# Fitting a helical minibinder to a KaiC-like domain

How can a small protein cover a surface that mixes oily and aromatic side chains with charges and exposed loop backbone? It must shield the nonpolar groups from water while leaving the polar ones solvated or paired. That is the problem at this site on a KaiC-like domain-containing protein from the Asgard group.

Target sequence: MHLNELVINTGGLYVPNWKAIFEDLKTSEQTFTVYLRYMQKDTLAKIINVRVFEVHDDYVKLENPSGFGILAYEDVLYLVIPKM

Starting binder, 73 residues: DEEEEEEEESRREIIRIVEFFIRQLKEAAEEGNKRAVRYYYREIRWLINAAPPDLSEEIRRILREVIRELGLD

Modelled complex:
């Protein structure tokens, strides 16, 4: 199985509607990579191979096999959603 | 050198993200959508300010050229 990186960033109000985007990703049960608004040692921070667990008004719970984490929408820079 | 490979991959990822934001900025400008232009400009500026100096200089050069091309001063 090959995953193609597909960049989506759509904002209905000139800012991405992250809640709606994550709701769609939850419904489709897709895995994706999130790039964060943070640099660590000259490397852009990212969270790879996560799925949406819960979507809330201003944050999302993401999961992978090891556990889950909470991510505020304001910390999201960019998403990469592999093609199926 | 595993650390160097991660940094090089990250630099390529940053350029890819900048190129996407530039495409969105151009589309927004063509539509007259000033709010979207400002949003994508700010995202590119964040990357310029956060990236390593040599990469920031490259991104700044790219952005300056796009702004001139679009007549945005």
């Amino acid at each position: 199985m090959h995953l193609n990186e597909l960049v989506i960033n759509t904002g209905g109000l000139y800012v991405p509607n992250w809640k709606a985007i994550f709701e769609d990703l939850k419904t489709s049960e897709q895995t994706f990579t999130v790039y964060l608004r943070y640099m660590q040692k000259d490397t852009l921070a990212k969270i790879i191979n996560v799925r949406v667990f819960e979507v809330h008004d201003d944050y999302v719970k993401l999961e992978n096999p090891s556990g889950f984490g909470i991510l505020a929408y304001e910390d999201v820079l960019y998403l990469v959603i592999p093609k199926m | 050198d595993e650390e160097e490979e991660e940094e090089e991959e990250s630099r390529r990822e940053i350029i890819r993200i900048v190129e996407f934001f530039i495409r969105q900025l151009k589309e927004a400008a063509e539509e007259g959508n000033k709010r979207a232009v400002r949003y994508y400009y700010r995202e590119i500026r964040w990357l310029i300010n956060a990236a390593p100096p040599d990469l920031s200089e490259e991104i700044r050069r790219i952005l300056r050229e796009v702004i001139r091309e679009l007549g945005l001063d």

All structures and binding outcomes here are predictions drawn from a modelled interface, not measurements. Each trial edits the baseline, the best binder so far, and is compared with it.

## Trial 1: p.Glu6Asp/p.Ile17Glu

Problem: In binder helix 1, Glu6 grazes target Thr43, and Ile17 rests against target Tyr35 and Tyr78. Is this variant affinity-enhancing, affinity-reducing or neutral?

Solution: Strongly affinity-reducing, by prediction, with no reliable placement on the target. Burying a carboxylate against aromatic rings is the likely cost, though the edits are not tested separately.

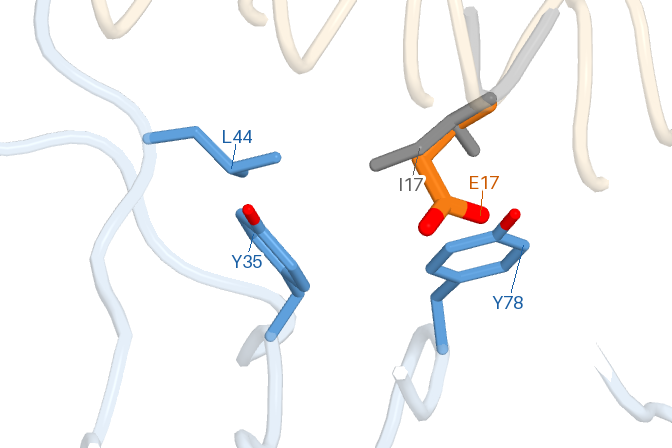
The p.Ile17Glu site near target Tyr35, Leu44 and Tyr78, overlaid on the earlier pose, with the old side chain gray, the new orange and target residues blue. These views use one predicted model apiece and draw its polar contacts as dashes; the discussion ignores those that don't recur across predictions.

## Trial 2: p.Arg11Gln

Problem: Arg11, in binder helix 1, has no lasting target contact. What is the binding outcome of glutamine here?

Solution: A predicted reduction. Glutamine also finds no partner, and the binder shifts position. Direct contacts do not explain the loss.

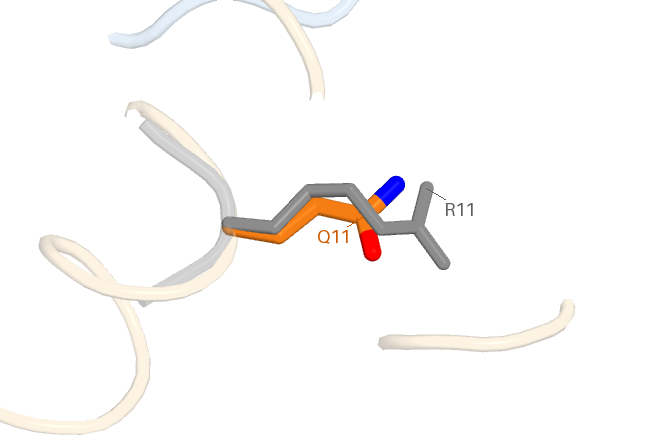
The p.Arg11Gln site, with no target residue close enough to draw.

## Trial 3: p.Ile14Thr

Problem: Ile14, in binder helix 1, nestles against target Met39 and Leu44. Would threonine hurt binding?

Solution: Yes, it is predicted to hurt badly. Threonine only brushes target Leu44, whose backbone loses its hydrogen bond from binder Ser10. The binder shifts, gaining contacts with target Met1, Leu6 and Val7 that do not compensate. The smaller, polar side chain probably underfills a hydrophobic patch.

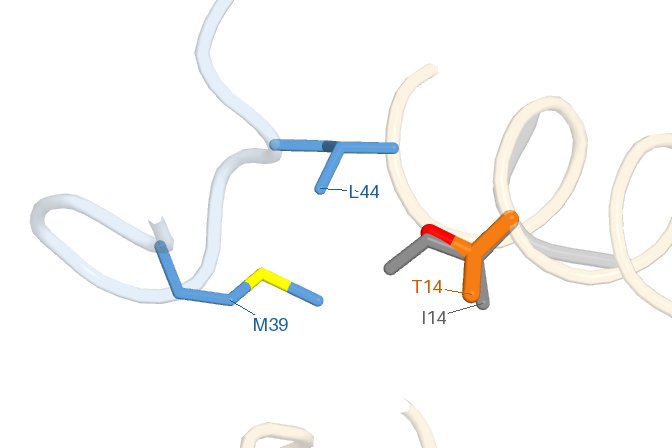
The p.Ile14Thr site with target Met39 and Leu44, overlaid on the new pose.

## Trial 4: p.Ala36Lys

Problem: Ala36, in binder helix 2, touches target Tyr14. Might the lysine variant bind more poorly?

Solution: No; it is expected to bind better, and p.Ala36Lys joins the baseline. Lysine keeps the contact, and a shift in pose brings binder Tyr41 against target Leu3. Lysine's long hydrocarbon stem may cover the ring better than a methyl group, or the gain may come from the repositioning.

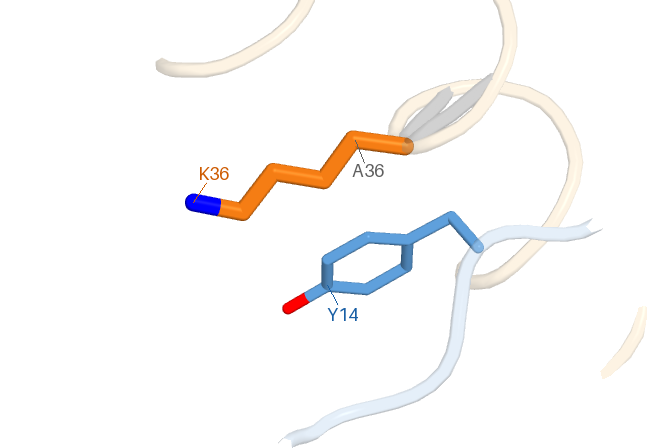
The p.Ala36Lys site with target Tyr14, overlaid on the new pose.

## Trial 5: p.Ile14Leu/p.Ala51Leu

Problem: Binder Ile14 spans target Met39 and Leu44, while Ala51, in a binder loop, grazes that methionine. What is the verdict on leucine at both positions?

Solution: Unfavourable, with much weaker predicted binding. Binder Leu14 reaches only target Leu44, and binder Leu51 has no steady partner. Binder Ser10 moves its hydrogen bond from target Leu44 to Thr43, and helix 2 contacts rearrange. Isoleucine's branching may matter, but either edit could be responsible.

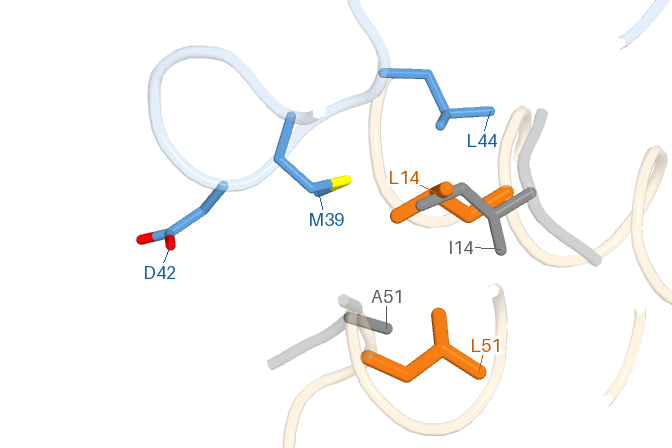
The p.Ile14Leu/p.Ala51Leu sites with target Met39, Asp42 and Leu44.

## Trial 6: p.Glu43Arg/p.Ile67Glu

Problem: Glu43, in binder helix 2, forms a salt bridge with target Arg37. Ile67, in binder helix 3, contacts target Leu3. Do these edits enhance affinity, reduce it or leave it alone?

Solution: They sharply reduce predicted affinity, and no dependable pose emerges. Arginine would face a like charge and glutamate an oily leucine, so both are plausible causes.

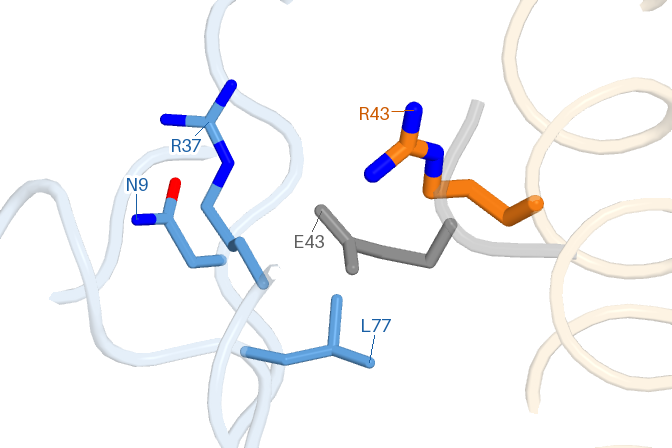
The p.Glu43Arg site with target Asn9, Arg37 and Leu77.

## Trial 7: p.Tyr39Trp

Problem: Tyr39, in binder helix 2, lies along target loop residues Tyr14, Val15 and Pro16. What is the binding outcome of tryptophan?

Solution: A reduction in modelled binding. Tryptophan touches the same residues, so the cause is unclear. Its bulkier ring may fit the loop less comfortably.

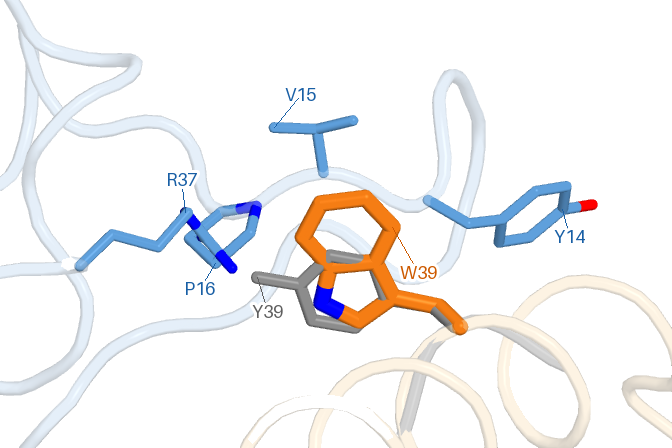
The p.Tyr39Trp site with target Tyr14, Val15, Pro16 and Arg37, overlaid on the new pose.

## Trial 8: p.Glu9Tyr

Problem: Glu9, in binder helix 1, only skims target Lys46 in the baseline. Would tyrosine hurt binding?

Solution: Yes, a large loss is predicted. Tyrosine also skims the lysine. Binder Ser10 loses its bond to the target Leu44 backbone, and binder Glu7 leaves target Asp42. Glutamate's charge may help even at a distance, as it forms a salt bridge with this lysine in the starting design.

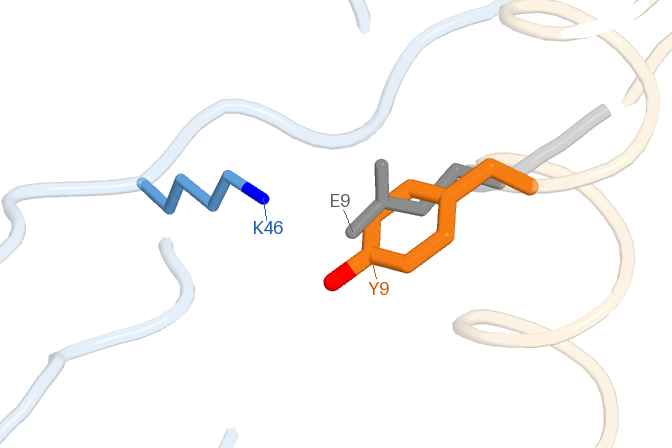
The p.Glu9Tyr site with target Lys46.

## Trial 9: p.Glu7Gln/p.Leu47Ala

Problem: Glu7, in binder helix 1, sits near the like charge of target Asp42. Leu47, in binder helix 2, brushes target Leu77. Might this variant bind more poorly?

Solution: No; predicted binding is similar, and the baseline stays. Glutamine settles against the aspartate, while alanine makes no steady contact. Binder Ile17 reaches target Leu77, and the binder Asp73 backbone hydrogen-bonds to target His2. Relieved repulsion and lost packing may cancel, or both may be minor.

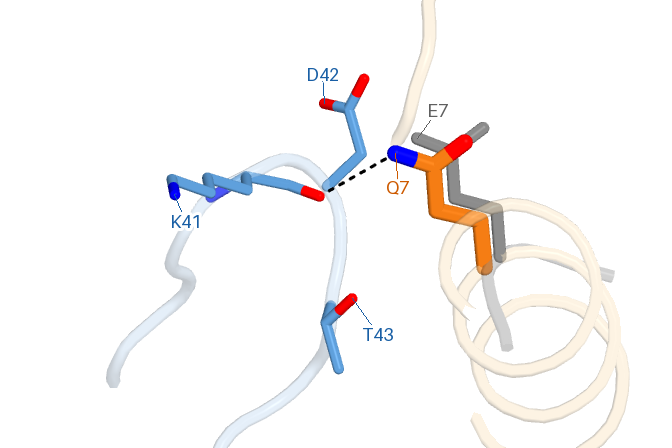
The p.Glu7Gln site with target Lys41, Asp42 and Thr43.

## Trial 10: p.Glu43Gln

Problem: Binder Glu43 pairs its charge with target Arg37. What is the verdict on an uncharged amide?

Solution: Neutral. Predicted binding is about the same, and the edit is not kept. Glutamine hydrogen-bonds to the arginine, suggesting that a polar partner is enough here.

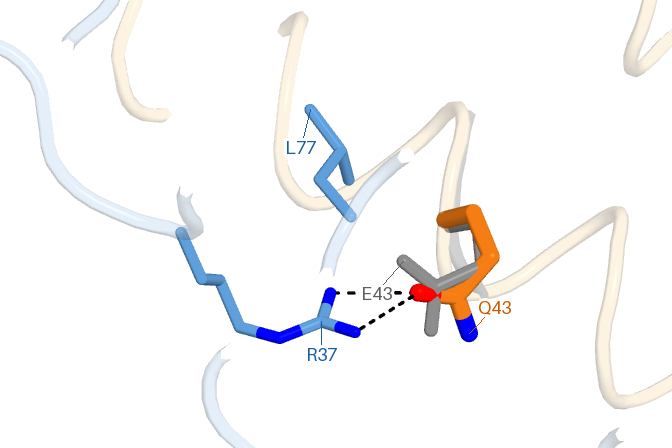
The p.Glu43Gln site with target Arg37 and Leu77.

## Trial 11: p.Val37Leu/p.Leu72Val

Problem: Val37, in binder helix 2, grazes target Met1 and Leu6. Leu72, in the binder's tail, contacts target Met1 and shares a backbone hydrogen bond with target Leu3. Is this variant affinity-enhancing, affinity-reducing or neutral?

Solution: Affinity-reducing, as modelled. Neither new residue holds a target contact. Valine, shorter and branched near the backbone, may unseat the tail, though its effect is not isolated.

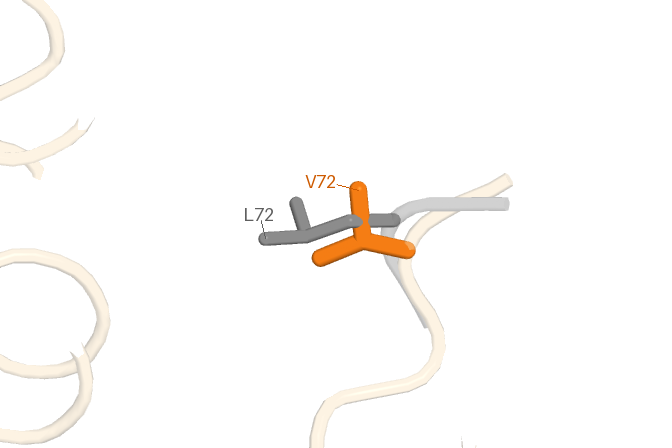
The p.Leu72Val site overlaid on the new pose, with no target residue near enough to draw.

## Trial 12: p.Val37Ile/p.Pro52Tyr

Problem: Binder Val37 lightly touches target Met1 and Leu6, and Pro52, in a binder loop, rests on target Asp42. What is the binding outcome of these edits?

Solution: A large predicted reduction, although isoleucine meets target Leu6 and tyrosine meets target Asp42. Binder Ile14 loses target Met39, and binder Ser10 switches from the backbone of target Leu44 to that of Asp42. Removing the rigid proline may disturb this region, but neither edit is tested alone.

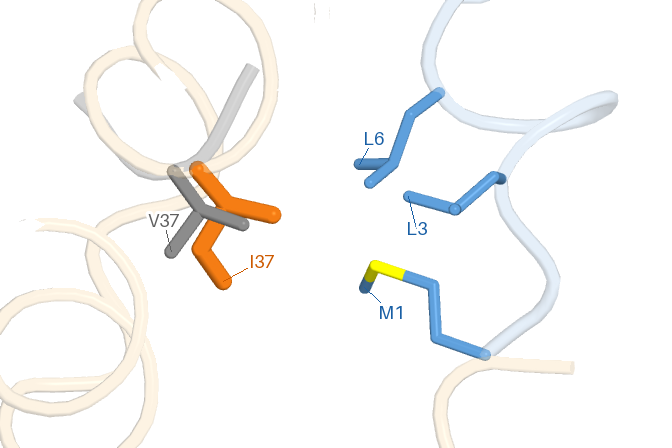
The p.Val37Ile site with target Met1, Leu3 and Leu6.

## Trial 13: p.Tyr39Ile/p.Asp73Phe

Problem: Binder Tyr39 covers target Tyr14, Val15 and Pro16, and the binder's terminal Asp73 brushes target Leu3. Would these edits hurt binding?

Solution: Yes, they are predicted to hurt severely, leaving the pose uncertain. Isoleucine may be unable to replace a flat ring against this loop, though the new phenylalanine could also contribute.

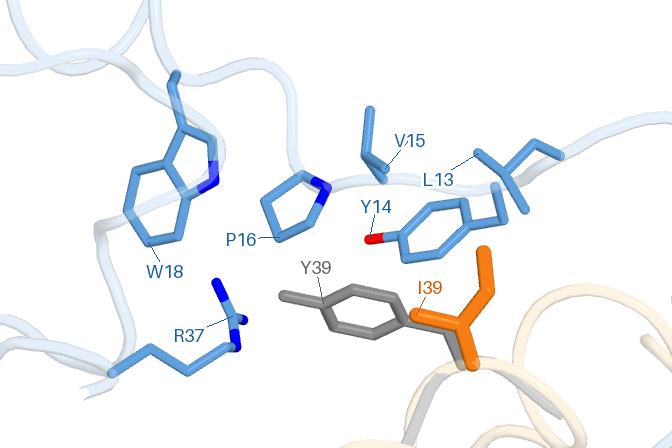
The p.Tyr39Ile site with target residues including Tyr14, Val15 and Pro16, overlaid on the earlier pose.

## Trial 14: p.Glu7Trp/p.Ile67Val

Problem: Binder Glu7 lies near target Asp42, and binder Ile67 leans on target Leu3. Might this variant bind more poorly?

Solution: Yes, poorer binding is expected. Tryptophan finds no steady partner, while valine keeps the leucine contact. Binder Arg38 gains a hydrogen bond to the target Leu6 backbone, but binder Ser10 loses its bond to target Leu44, which may matter more.

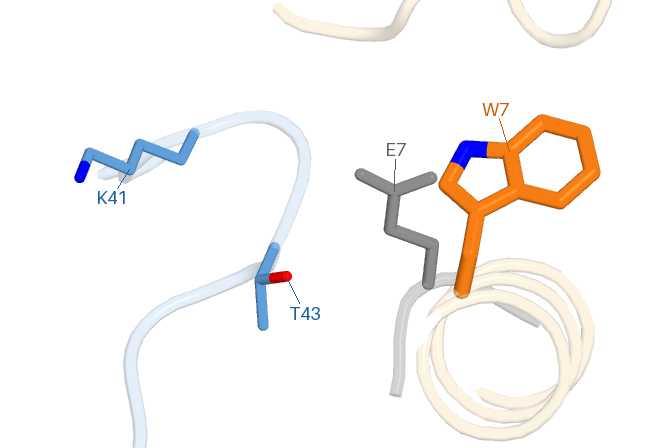
The p.Glu7Trp site with target Lys41 and Thr43.

## Trial 15: p.Lys34Thr/p.Arg35Pro

Problem: At the start of binder helix 2, Lys34 contacts target Met1. Binder Arg35 touches target Gly12 and hydrogen-bonds to the target Leu13 backbone. What is the verdict on this pair of edits?

Solution: Favourable: predicted binding improves, and both edits enter the baseline. Threonine keeps the methionine contact, while proline fits against target Gly12 and Leu13 without the hydrogen bond. Proline often suits a helix's first turn and may stiffen this one, but the credit belongs to the pair.

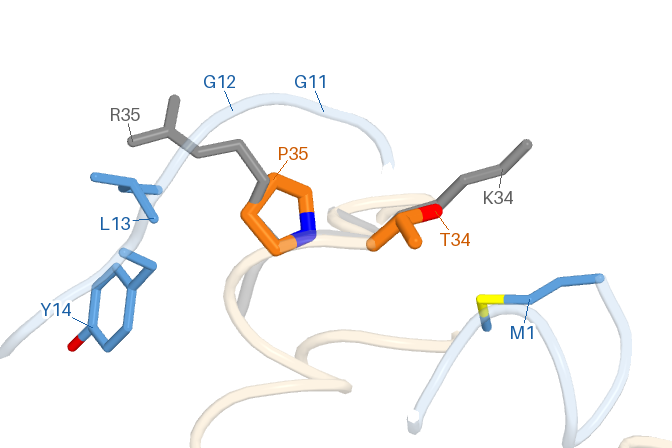
The p.Lys34Thr/p.Arg35Pro sites with target Met1, Gly11, Gly12, Leu13 and Tyr14.

## Trial 16: p.Arg11Gln

Problem: Binder Arg11 still lacks a steady target contact. On this baseline, is glutamine affinity-enhancing, affinity-reducing or neutral?

Solution: Affinity-reducing again, by prediction, and glutamine likewise has no partner. Arginine may support the binder's fold or charge balance, but the contacts offer no explanation.

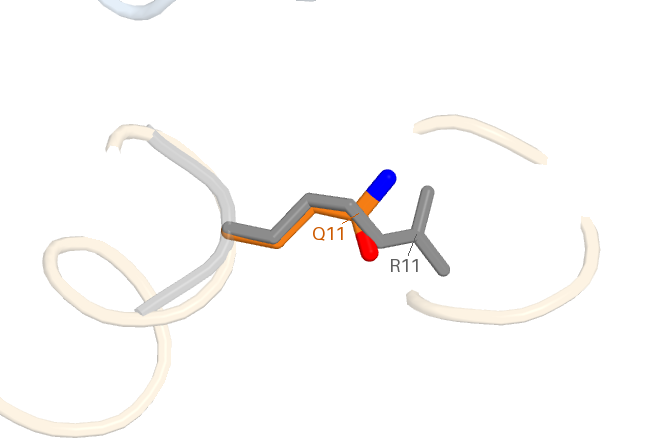
The p.Arg11Gln site, with no target residue within drawing range.

## Trial 17: p.Ser10Gly/p.Arg38Val

Problem: Ser10, in binder helix 1, touches target Thr43 and hydrogen-bonds to the target Leu44 backbone. Arg38, in binder helix 2, touches target Leu6 and bonds to the target Gly12 backbone. What is the binding outcome of these edits?

Solution: A predicted reduction. Glycine only grazes target Thr43, valine contacts target Leu6, Val7 and Thr10, and nearby packing rearranges. Both hydrogen bonds disappear, and the new packing probably cannot repay them. Glycine may also loosen its helix.

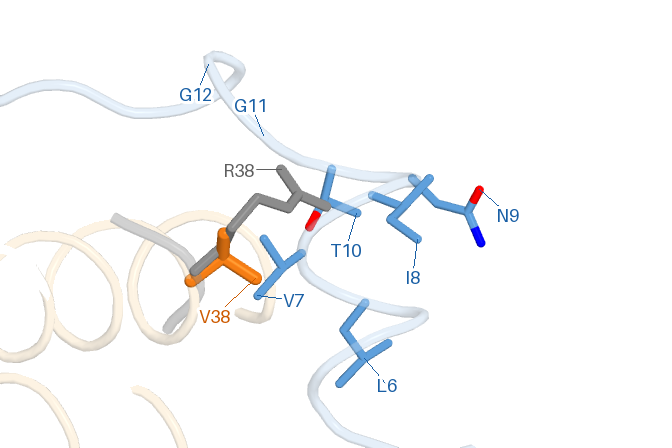
The p.Arg38Val site with target residues Leu6 through Gly12.

## Trial 18: p.Ala50Lys

Problem: Ala50, at the end of binder helix 2, sits against target Met39. Would lysine hurt binding?

Solution: No, little effect is predicted, and the baseline stays. Lysine keeps the contact, presumably through its stem while its charge remains in water.

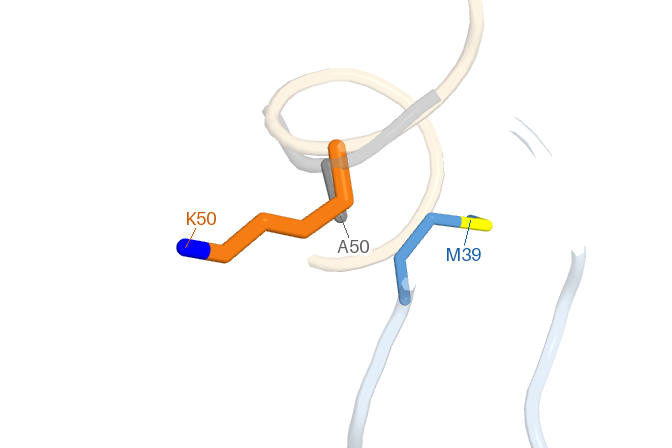
The p.Ala50Lys site with target Met39.

## Trial 19: p.Ile14Thr/p.Glu27Ala

Problem: Binder Ile14 fits against target Met39 and Leu44. Glu27, further along the same binder helix, has no steady target contact. Might this variant bind more poorly?

Solution: Yes, poorer binding is expected. Threonine only skims both partners, and alanine gains none. Lost hydrophobic packing is the likely cause, since p.Ile14Thr alone also lowers predicted binding in trial 3.

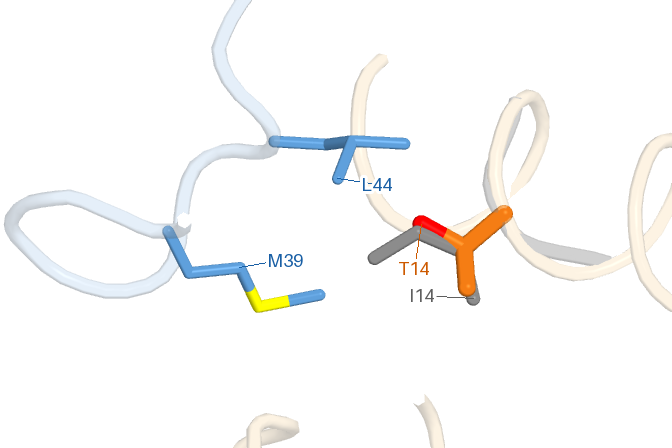
The p.Ile14Thr site with target Met39 and Leu44.

## The resulting design: p.Lys34Thr/p.Arg35Pro/p.Ala36Lys

The best design carries the edits from trials 4 and 15, all near the start of helix 2. Its predicted binding is far better than the starting binder's, and its interface is modelled with confidence.

Final sequence: DEEEEEEEESRREIIRIVEFFIRQLKEAAEEGNTPKVRYYYREIRWLINAAPPDLSEEIRRILREVIRELGLD

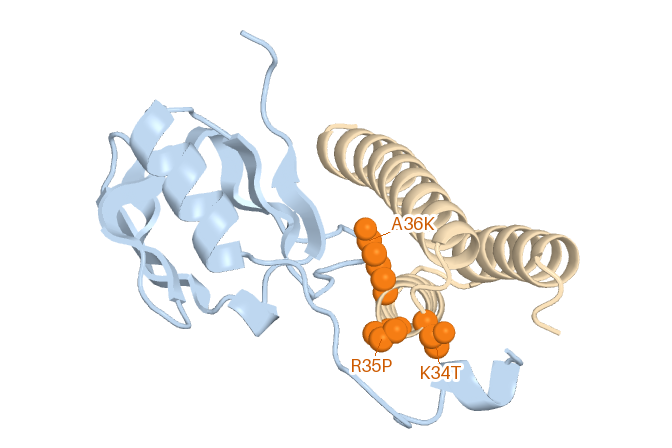
The whole final complex, with the target pale blue, the binder pale orange and side chains that differ from the start as orange spheres.

## What this target wants from a binder

On binder helix 1, the predictions favour hydrophobic side chains flanked by polar ones. Binder Ile14 fits target Met39 and Leu44, and binder Ile17 meets target Tyr35 and Tyr78. Binder Ser10 hydrogen-bonds to the target Leu44 backbone, and every variant seen to lose that bond fares worse. Binder Glu9 and Arg11 outperform their tested replacements despite little or no direct contact.

On binder helix 2, the predictions favour Thr34 and Pro35 together, followed by Lys36 against target Tyr14. Tyrosine is preferred to tryptophan at binder position 39. Binder position 43 can offer target Arg37 either a carboxylate or an amide, and binder position 50 accepts alanine or lysine. In the tail, binder Leu72 appears worth keeping against target Met1 and Leu3. Binder Glu13, Phe20, Phe21 and Trp46 also line the modelled interface, but no trial tests them.

The predictions argue against a small polar residue at binder position 14. With less certainty, because these edits come in pairs, they also discourage carboxylates on hydrophobic patches, a positive charge facing target Arg37, replacing binder Pro52, and added bulk at the rim that disturbs existing contacts.